Researcher: The target is acylphosphatase: MAEGDTLISVDYEIFGKVQGVFFRKHTQAEGKKLGLVGWVQNTDRGTVQGQLQGPTSKVRHMQEWLKTKGSPKSHIDRANFINEKTIPKLDYSDFQIVK

The starting nanobody, numbered sequentially along its chain, is: EVQLLESGGGEVQPGGSLRLSCAASGFTISDYLVSWYRQAPGKQREWVSTINRSGGTMYAESVKGRFTISRDNAKNTLYLQMSSLRAEDTAVYYCAADRGREPGSRNSRHYGMDYWGQGTLVTVKP

Modelled complex:
Amino acid sequence: MAEGDTLISVDYEIFGKVQGVFFRKHTQAEGKKLGLVGWVQNTDRGTVQGQLQGPTSKVRHMQEWLKTKGSPKSHIDRANFINEKTIPKLDYSDFQIVK
Amino acid sequence: EVQLLESGGGEVQPGGSLRLSCAASGFTISDYLVSWYRQAPGKQREWVSTINRSGGTMYAESVKGRFTISRDNAKNTLYLQMSSLRAEDTAVYYCAADRGREPGSRNSRHYGMDYWGQGTLVTVKP
């Protein structure tokens, strides 16, 4: 239960009805609410991708949100998380939508 | 020219409180992600708390509910309010500021540099 003492970075990609449903706006809002840094972006594949950084417990919370909730009009089919690693410091100063 | 100067450390009994300050000069603290770290003798430096540019706060699980990070933009100062202190909180506490990298892997660029203070010692009696 010391996961919250360690900063981690995780890449993600979310599949389903996730574009055109304000998914990026809600992802940014939830990330900011949890105090996480990183970014979120629509892809040419119809998915949403990005990176999460912060304390492990908060990242796990955000991962669960990305797997099961998302924005009100979204339908999440699958969430992939890769490149999880411990980081010595955060790489971003905020949680941003990337065009 | 750029400085982070910590103050407010000292000796305290278990269960006591202290407020640490980190005065910044040479840059505007609200443009940065700012954090507290600590290092106990013989251990590696560990992250304690962060406030991001949007004002969102994060805490290590070991201090959650006992420590509060804040900033005062008018004074250009970061704070750490510590309460319910325990012997394991004994450490040198450092503040740090970082502007971070541009988001997106292809457009990543560093907007600023890591800045660290010299630290302030907090001793919680056993």

Modeller: All structures and binding effects here are inferred by computation, not observed in experiments.

Researcher: What does the first round, D98E in the binder's CDR3 loop, do?

Modeller: It is predicted to be neutral. The starting design cannot be placed reliably on the target, while in the variant Glu98 forms a salt bridge with target Lys89. Lengthening the acidic side chain brings no overall gain, so the start remains the template, the design on which new edits are made.

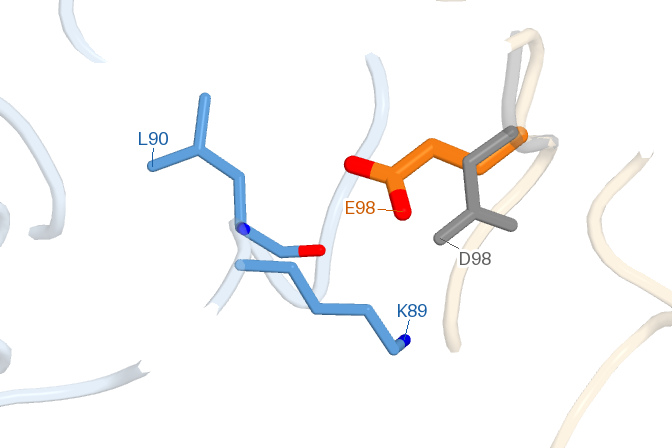
D98E is shown with target Lys89 and Leu90, with the old side chain in gray, the new one in orange and target residues in blue. Here and below, any dashes link polar atoms that lie close in one sampled model; a bond that most other predictions lack is treated as absent in the text.

Researcher: What about R99K, N107G, R109Y and G112D together in CDR3?

Modeller: They are predicted to stabilize the complex, and the variant becomes the template. The binder now has a defined pose: the backbone of its Lys99 hydrogen-bonds to target Ser93, its Tyr109 rests against target Asp91, and its Asp112 grazes target Lys89. Binder Gly107 has no consistent partner. The loop becomes less positive and perhaps freer to turn, but no single edit can take the credit.

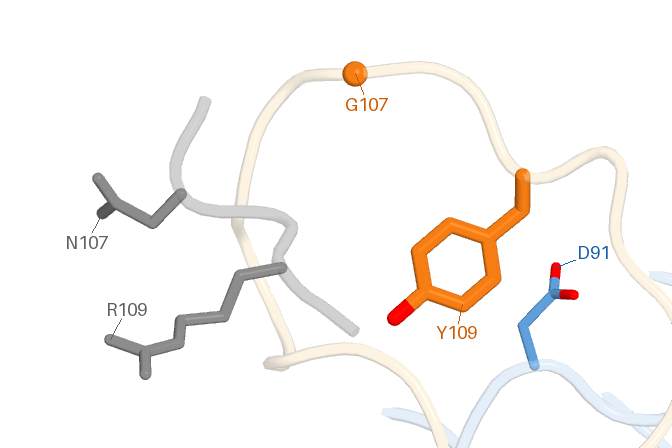
R109Y and N107G are shown with target Asp91, the old binder overlaid on the new pose.

Researcher: How do P103I and G104P fare in the same loop?

Modeller: The pair is predicted to be strongly deleterious and is dropped. In the template, binder Pro103 nestles against target Trp39, Gln96 and Val98, with binder Gly104 brushing the same patch. The variant has no reliable pose. Proline restricts the backbone and glycine frees it, so moving the proline along probably disrupts the loop's shape.

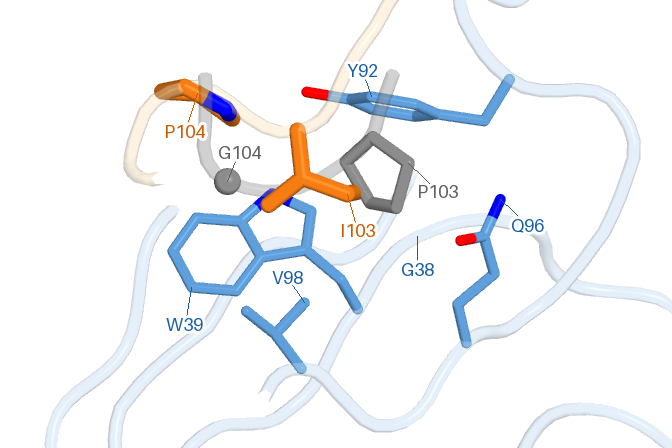
P103I and G104P appear with target Trp39, Tyr92, Gln96 and Val98.

Researcher: And N52T, in CDR2?

Modeller: It is predicted to be beneficial and joins the template. Binder Asn52 hydrogen-bonds to the backbone of target Gly35, whereas Thr52 sits against target Val37. Threonine's methyl group plausibly suits that nonpolar neighbour, enough to outweigh losing both the hydrogen bond and binder Tyr109's packing against target Asp91.

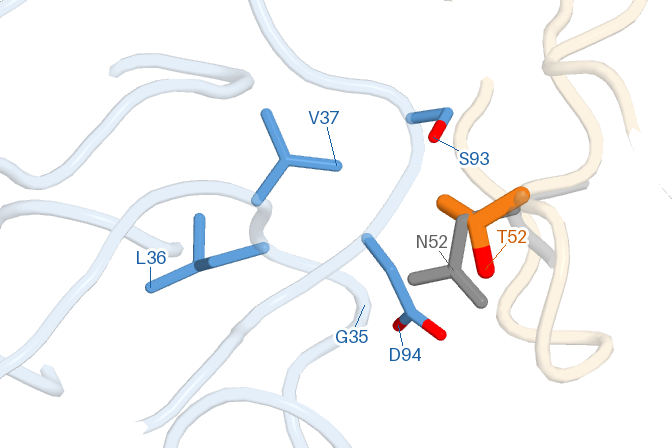
N52T is shown among target Gly35, Leu36, Val37, Ser93 and Asp94.

Researcher: What happens with R101L and S108G in CDR3?

Modeller: They are predicted to destabilize the complex severely, so the template stands. Binder Arg101 pairs backbone to backbone with target Asp91 and lies against it and target Tyr92, while binder Ser108 has no regular contact. After the edits, no dependable pose remains. Losing the arginine is the likelier cause, though an added glycine could also loosen the loop.

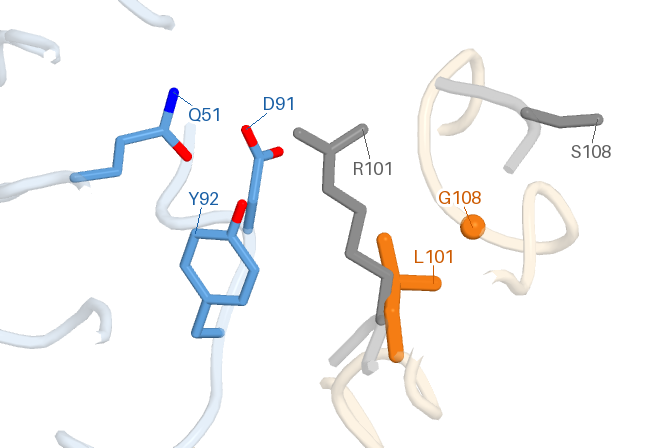
R101L and S108G are overlaid on the earlier pose, beside target Gln51, Asp91 and Tyr92.

Researcher: What comes of E102P with S105K, also in CDR3?

Modeller: This pair is predicted to stabilize the complex and is carried forward. Binder Pro102 only grazes target Tyr92, as the glutamate does. Binder Lys105 brushes target Trp39, Gln51 and Tyr92, where serine has no lasting contact. Such faint contacts explain little, although proline may help hold the loop in a useful shape.

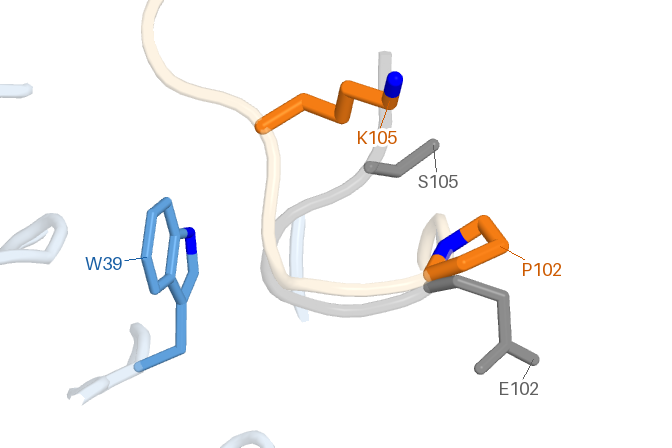
S105K and E102P are shown with target Trp39.

Researcher: How about combining K99Q, G100F, G104N and R106D?

Modeller: That is predicted to be highly deleterious, and none is kept. The template's Arg106 lies against target Asp11 and Trp39 and hydrogen-bonds to the backbone of target Tyr12; the variant cannot be placed with confidence. An aspartate near target Asp11 could be repelled, and replacing the loop glycines could add strain, but this round cannot separate those effects.

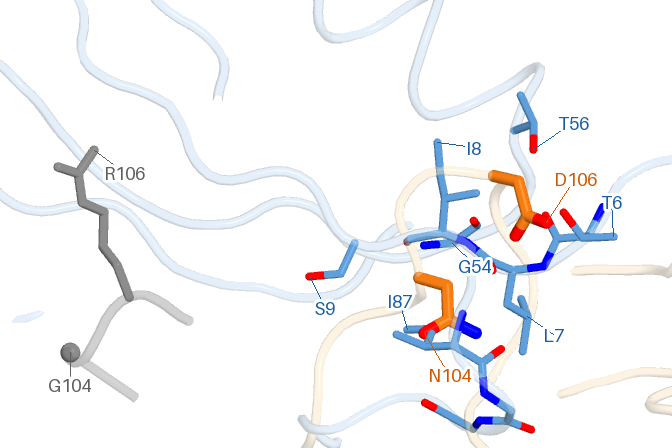
R106D and G104N are overlaid on the earlier pose, with target residues including Leu7, Ser9, Pro88 and Lys89.

Researcher: What does H110G do alone?

Modeller: It is predicted to be neutral, leaving the template unchanged. Binder His110 leans on target Pro88, while Gly110 merely skims target Asp91, and binder Arg106 comes away from target Trp39. The histidine's packing therefore seems dispensable.

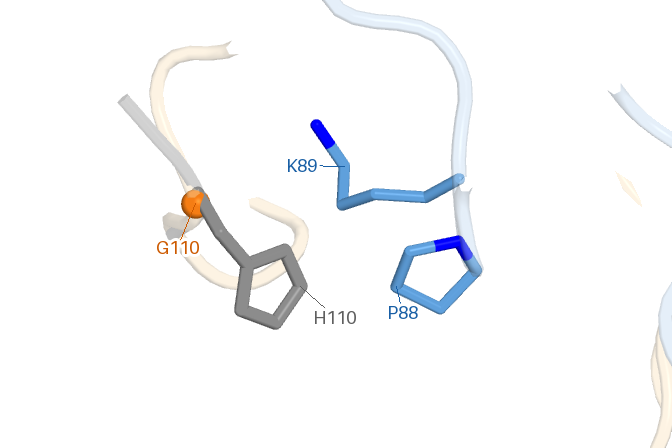
H110G is shown beside target Pro88 and Lys89.

Researcher: And M58F in CDR2?

Modeller: It is predicted to destabilize the complex greatly, so methionine stays. Binder Met58 fits against target Gly35, Leu36, Pro55 and Leu90, but phenylalanine loses the leucines. Binder Thr50 also leaves target Leu90, and binder Tyr111 loses its hydrogen bond to the backbone of target Asp91. New packing between binder Glu61 and target Asp5 does not compensate. A flexible chain probably follows this nonpolar surface better than a rigid ring.

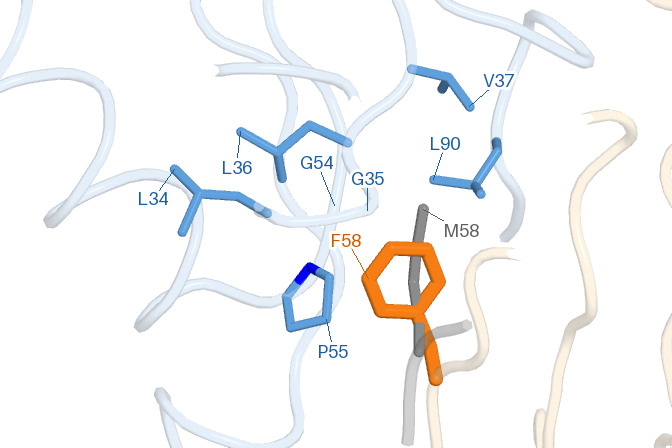
M58F appears with target Gly35, Leu36, Pro55 and Leu90.

Researcher: What about R101Y by itself?

Modeller: It is predicted to be strongly deleterious and is discarded. Binder Tyr101 keeps the backbone pairing and packing with target Asp91, but lacks the hydrogen bonds that arginine makes to target Gln51 and Tyr92 in the current template. The pose shifts, separating binder Pro103 from target Tyr92, and binder Arg106 and Gly107 from target Asp11. Arginine's long, hydrogen-bonding side chain appears to position much of the loop.

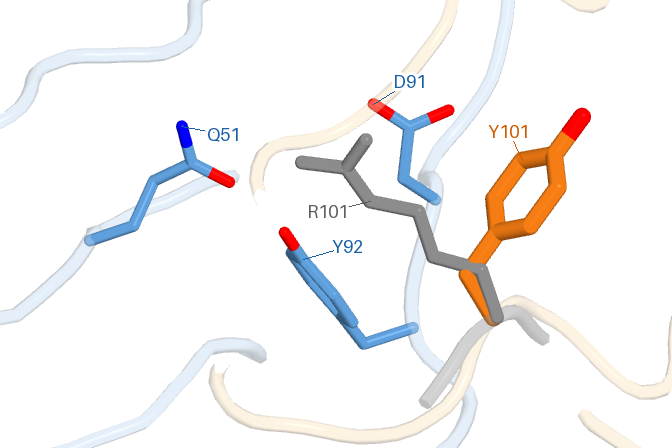
R101Y is shown with target Gln51, Asp91 and Tyr92.

Researcher: How does G104V fare?

Modeller: It is predicted to destabilize the complex sharply, so glycine stays. Binder Gly104 lightly touches target Trp39 and Val98, and valine grazes only the tryptophan. Nearby, binder Pro103 loses target Tyr92, and binder Arg106 and Gly107 lose target Asp11. Glycine probably permits a backbone shape that branched valine resists, which would make it important despite its faint contacts.

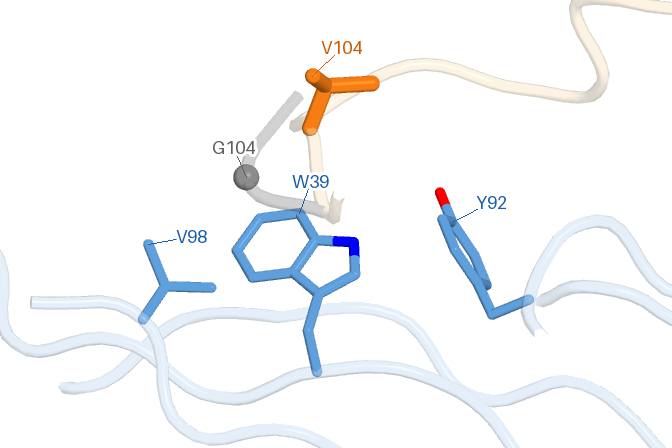
G104V is shown near target Trp39, Tyr92 and Val98.

Researcher: What follows from R53K, G107N, H110G and D112G?

Modeller: The set is predicted to be highly deleterious and is left behind. Binder Lys53 preserves arginine's backbone pairing with target Ser93 but not its packing against target Asp94. Binder Asn107 loses glycine's backbone hydrogen bonds to target Asp11 and Gln51, and binder Pro103 and Tyr111 also shed contacts. Since H110G alone is neutral, suspicion falls on the other edits or their combination.

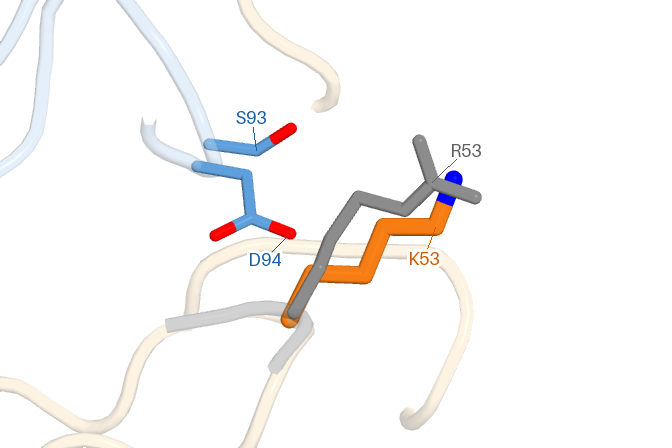
R53K appears beside target Ser93 and Asp94.

Researcher: And R101N, G104I, Y111D and M113Q, all in CDR3?

Modeller: Together they are predicted to destabilize the complex severely, and the template holds. The pose moves, and binder Asn101 only skims target Tyr92 and Gln96. The other new residues find no steady partners, so binder Tyr111's bond to target Asp91 and binder Met113's packing against target Lys89 disappear. Even CDR2 loses packing, against target Val37 and Asp94. Any of the edits could contribute.

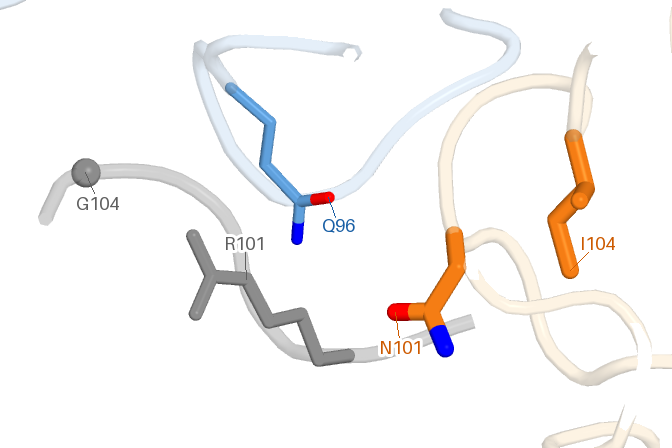
R101N and G104I are shown with target Gln96, the old binder overlaid on the new pose.

Researcher: What do K99L and R106A do?

Modeller: They are predicted to be deleterious and are not kept. Binder Leu99 retains the hydrogen bond to target Ser93, which needs only its backbone. Binder Ala106 loses arginine's contacts with target Asp11, Tyr12 and Trp39. Elsewhere, binder Pro103 leaves target Tyr92 while binder Glu61 meets target Asp5. Shortening the arginine is the more plausible cause, though it is not isolated.

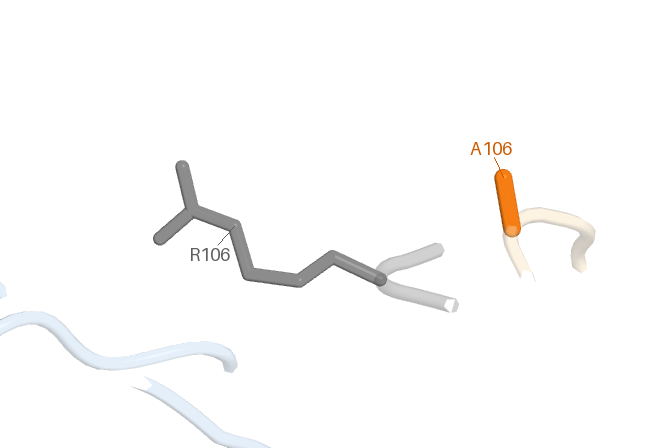
R106A is shown with the old binder overlaid on the new pose and no target residue near enough to draw.

Researcher: How about T50Q, P103L, R106Q and Y111I?

Modeller: This round is predicted to be strongly deleterious, so the template is unchanged. The edits replace binder Thr50, which rests on target Leu90, along with CDR3 residues that engage target Trp39, Asp11 and Asp91. No trustworthy pose remains, so the damage cannot be traced to a particular contact.

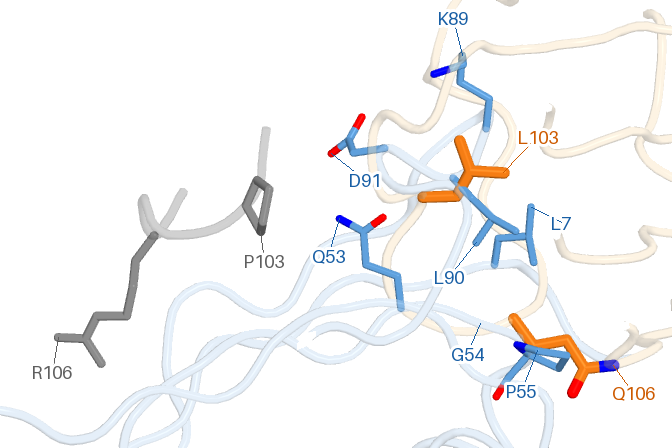
R106Q and P103L are overlaid on the earlier pose, with target residues including Leu7, Pro55, Leu90 and Asp91.

Researcher: What happens with R101F and G107T?

Modeller: They are predicted to destabilize the complex greatly and are dropped. Binder Phe101 keeps the backbone pairing with target Asp91, but its ring cannot supply arginine's hydrogen bonds to target Gln51 and Tyr92. Binder Thr107 loses glycine's backbone bonds to target Asp11 and Gln51. Binder Arg53 gains a hydrogen bond to target Ser93, but other CDR3 contacts fall away, suggesting a poorly seated loop.

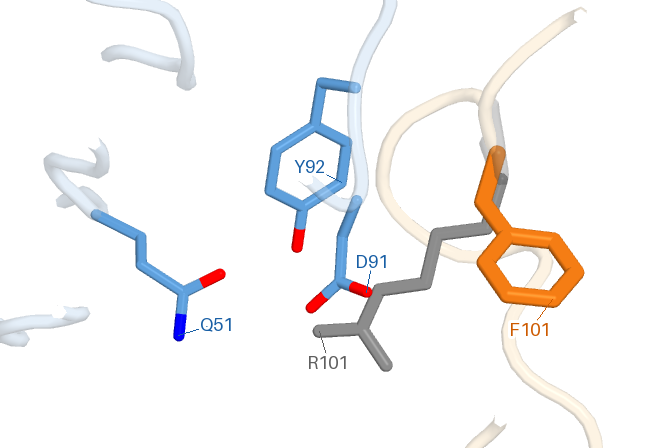
R101F appears with target Gln51, Asp91 and Tyr92.

Researcher: And G100A with K105S?

Modeller: The pair is predicted to be highly deleterious, and neither is kept. Binder Ala100 presses more closely than glycine on target Tyr92 and Ser93, binder Ser105 bonds through its backbone to target Tyr92, and binder Arg106 gains a salt bridge with target Asp11. However, binder Lys99 and Gly107 lose backbone bonds to target Ser93 and Asp11 respectively, and binder Lys64 approaches the like-charged target Lys58. Those costs may outweigh the added contacts.

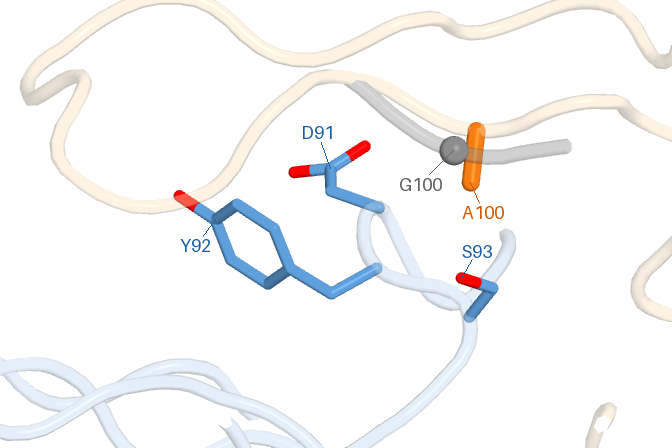
G100A is shown with target Asp91, Tyr92 and Ser93.

Researcher: What does H110D do?

Modeller: It is predicted to be beneficial and enters the template. Binder Asp110 gives up histidine's packing against target Pro88 and has no steady partner. Binder Tyr109 now settles against target Tyr92, while binder Arg106 leaves target Trp39. Because glycine here is neutral, removing histidine seems insufficient. Aspartate may act through loop shape or charge, but its own contacts do not explain the gain.

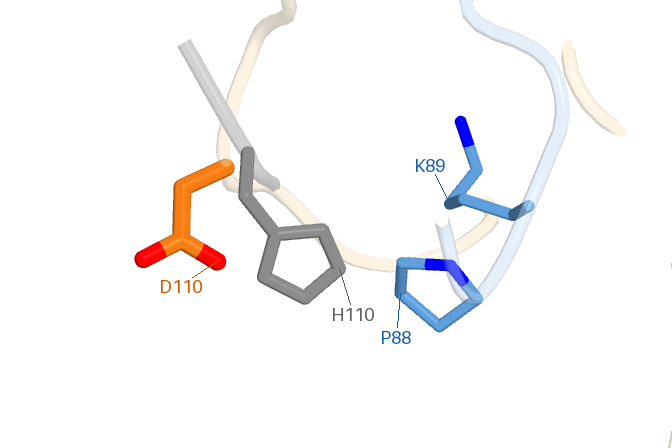
H110D appears beside target Pro88 and Lys89.

Researcher: Which design is best overall?

Modeller: The current template, carrying N52T, R99K, E102P, S105K, N107G, R109Y, H110D and G112D. Together these edits are predicted to stabilize the complex greatly relative to the start, with a confidently modelled interface.

Its sequence is: EVQLLESGGGEVQPGGSLRLSCAASGFTISDYLVSWYRQAPGKQREWVSTITRSGGTMYAESVKGRFTISRDNAKNTLYLQMSSLRAEDTAVYYCAADKGRPPGKRGSYDYDMDYWGQGTLVTVKP

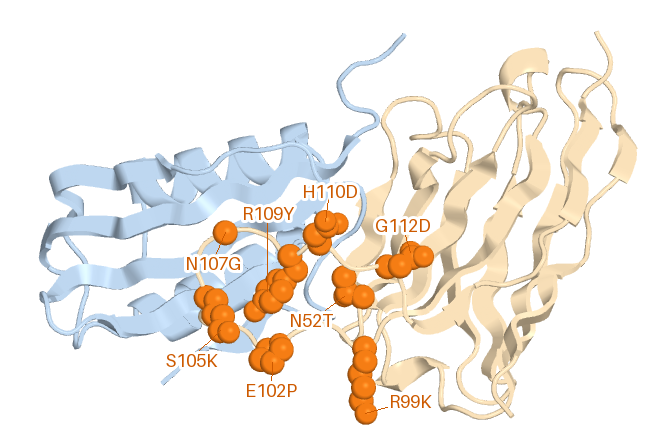
The whole final complex shows the target in pale blue, the binder in pale orange and side chains that differ from the start as orange spheres.

Researcher: So what does this target want from a binder?

Modeller: The predictions favor a binder that follows the target's stretch from Pro88 to Asp94. Binder Arg53 and Lys99 make backbone hydrogen bonds to target Ser93, and binder Arg101, Tyr109 and Tyr111 bond to target Asp91. Target Lys89 meets an acid, binder Asp98, and packing from binder Tyr111 and Met113.

On the nonpolar surface around target Leu36, Val37, Pro55 and Leu90, they favor flexible methionine at binder position 58 and threonine at 52, supported by binder Leu33, Trp47 and Thr50. In CDR3, the favored design has Pro103 against target Trp39, glycines at 100, 104 and 107, aspartate at 110, and Arg106, which ends up in a salt bridge with target Glu13. Arginine is also preferred at binder position 101, although only its backbone pairing persists in the final model.

The clearest things to avoid in the binder, each supported by a single edit, are phenylalanine at 58, tyrosine at 101 and valine at 104. Evidence at 100, 103, 106 and 107 comes only from combined edits and is less certain. Overall, the predictions favor preserving CDR3's shape and backbone hydrogen bonds over adding bulk.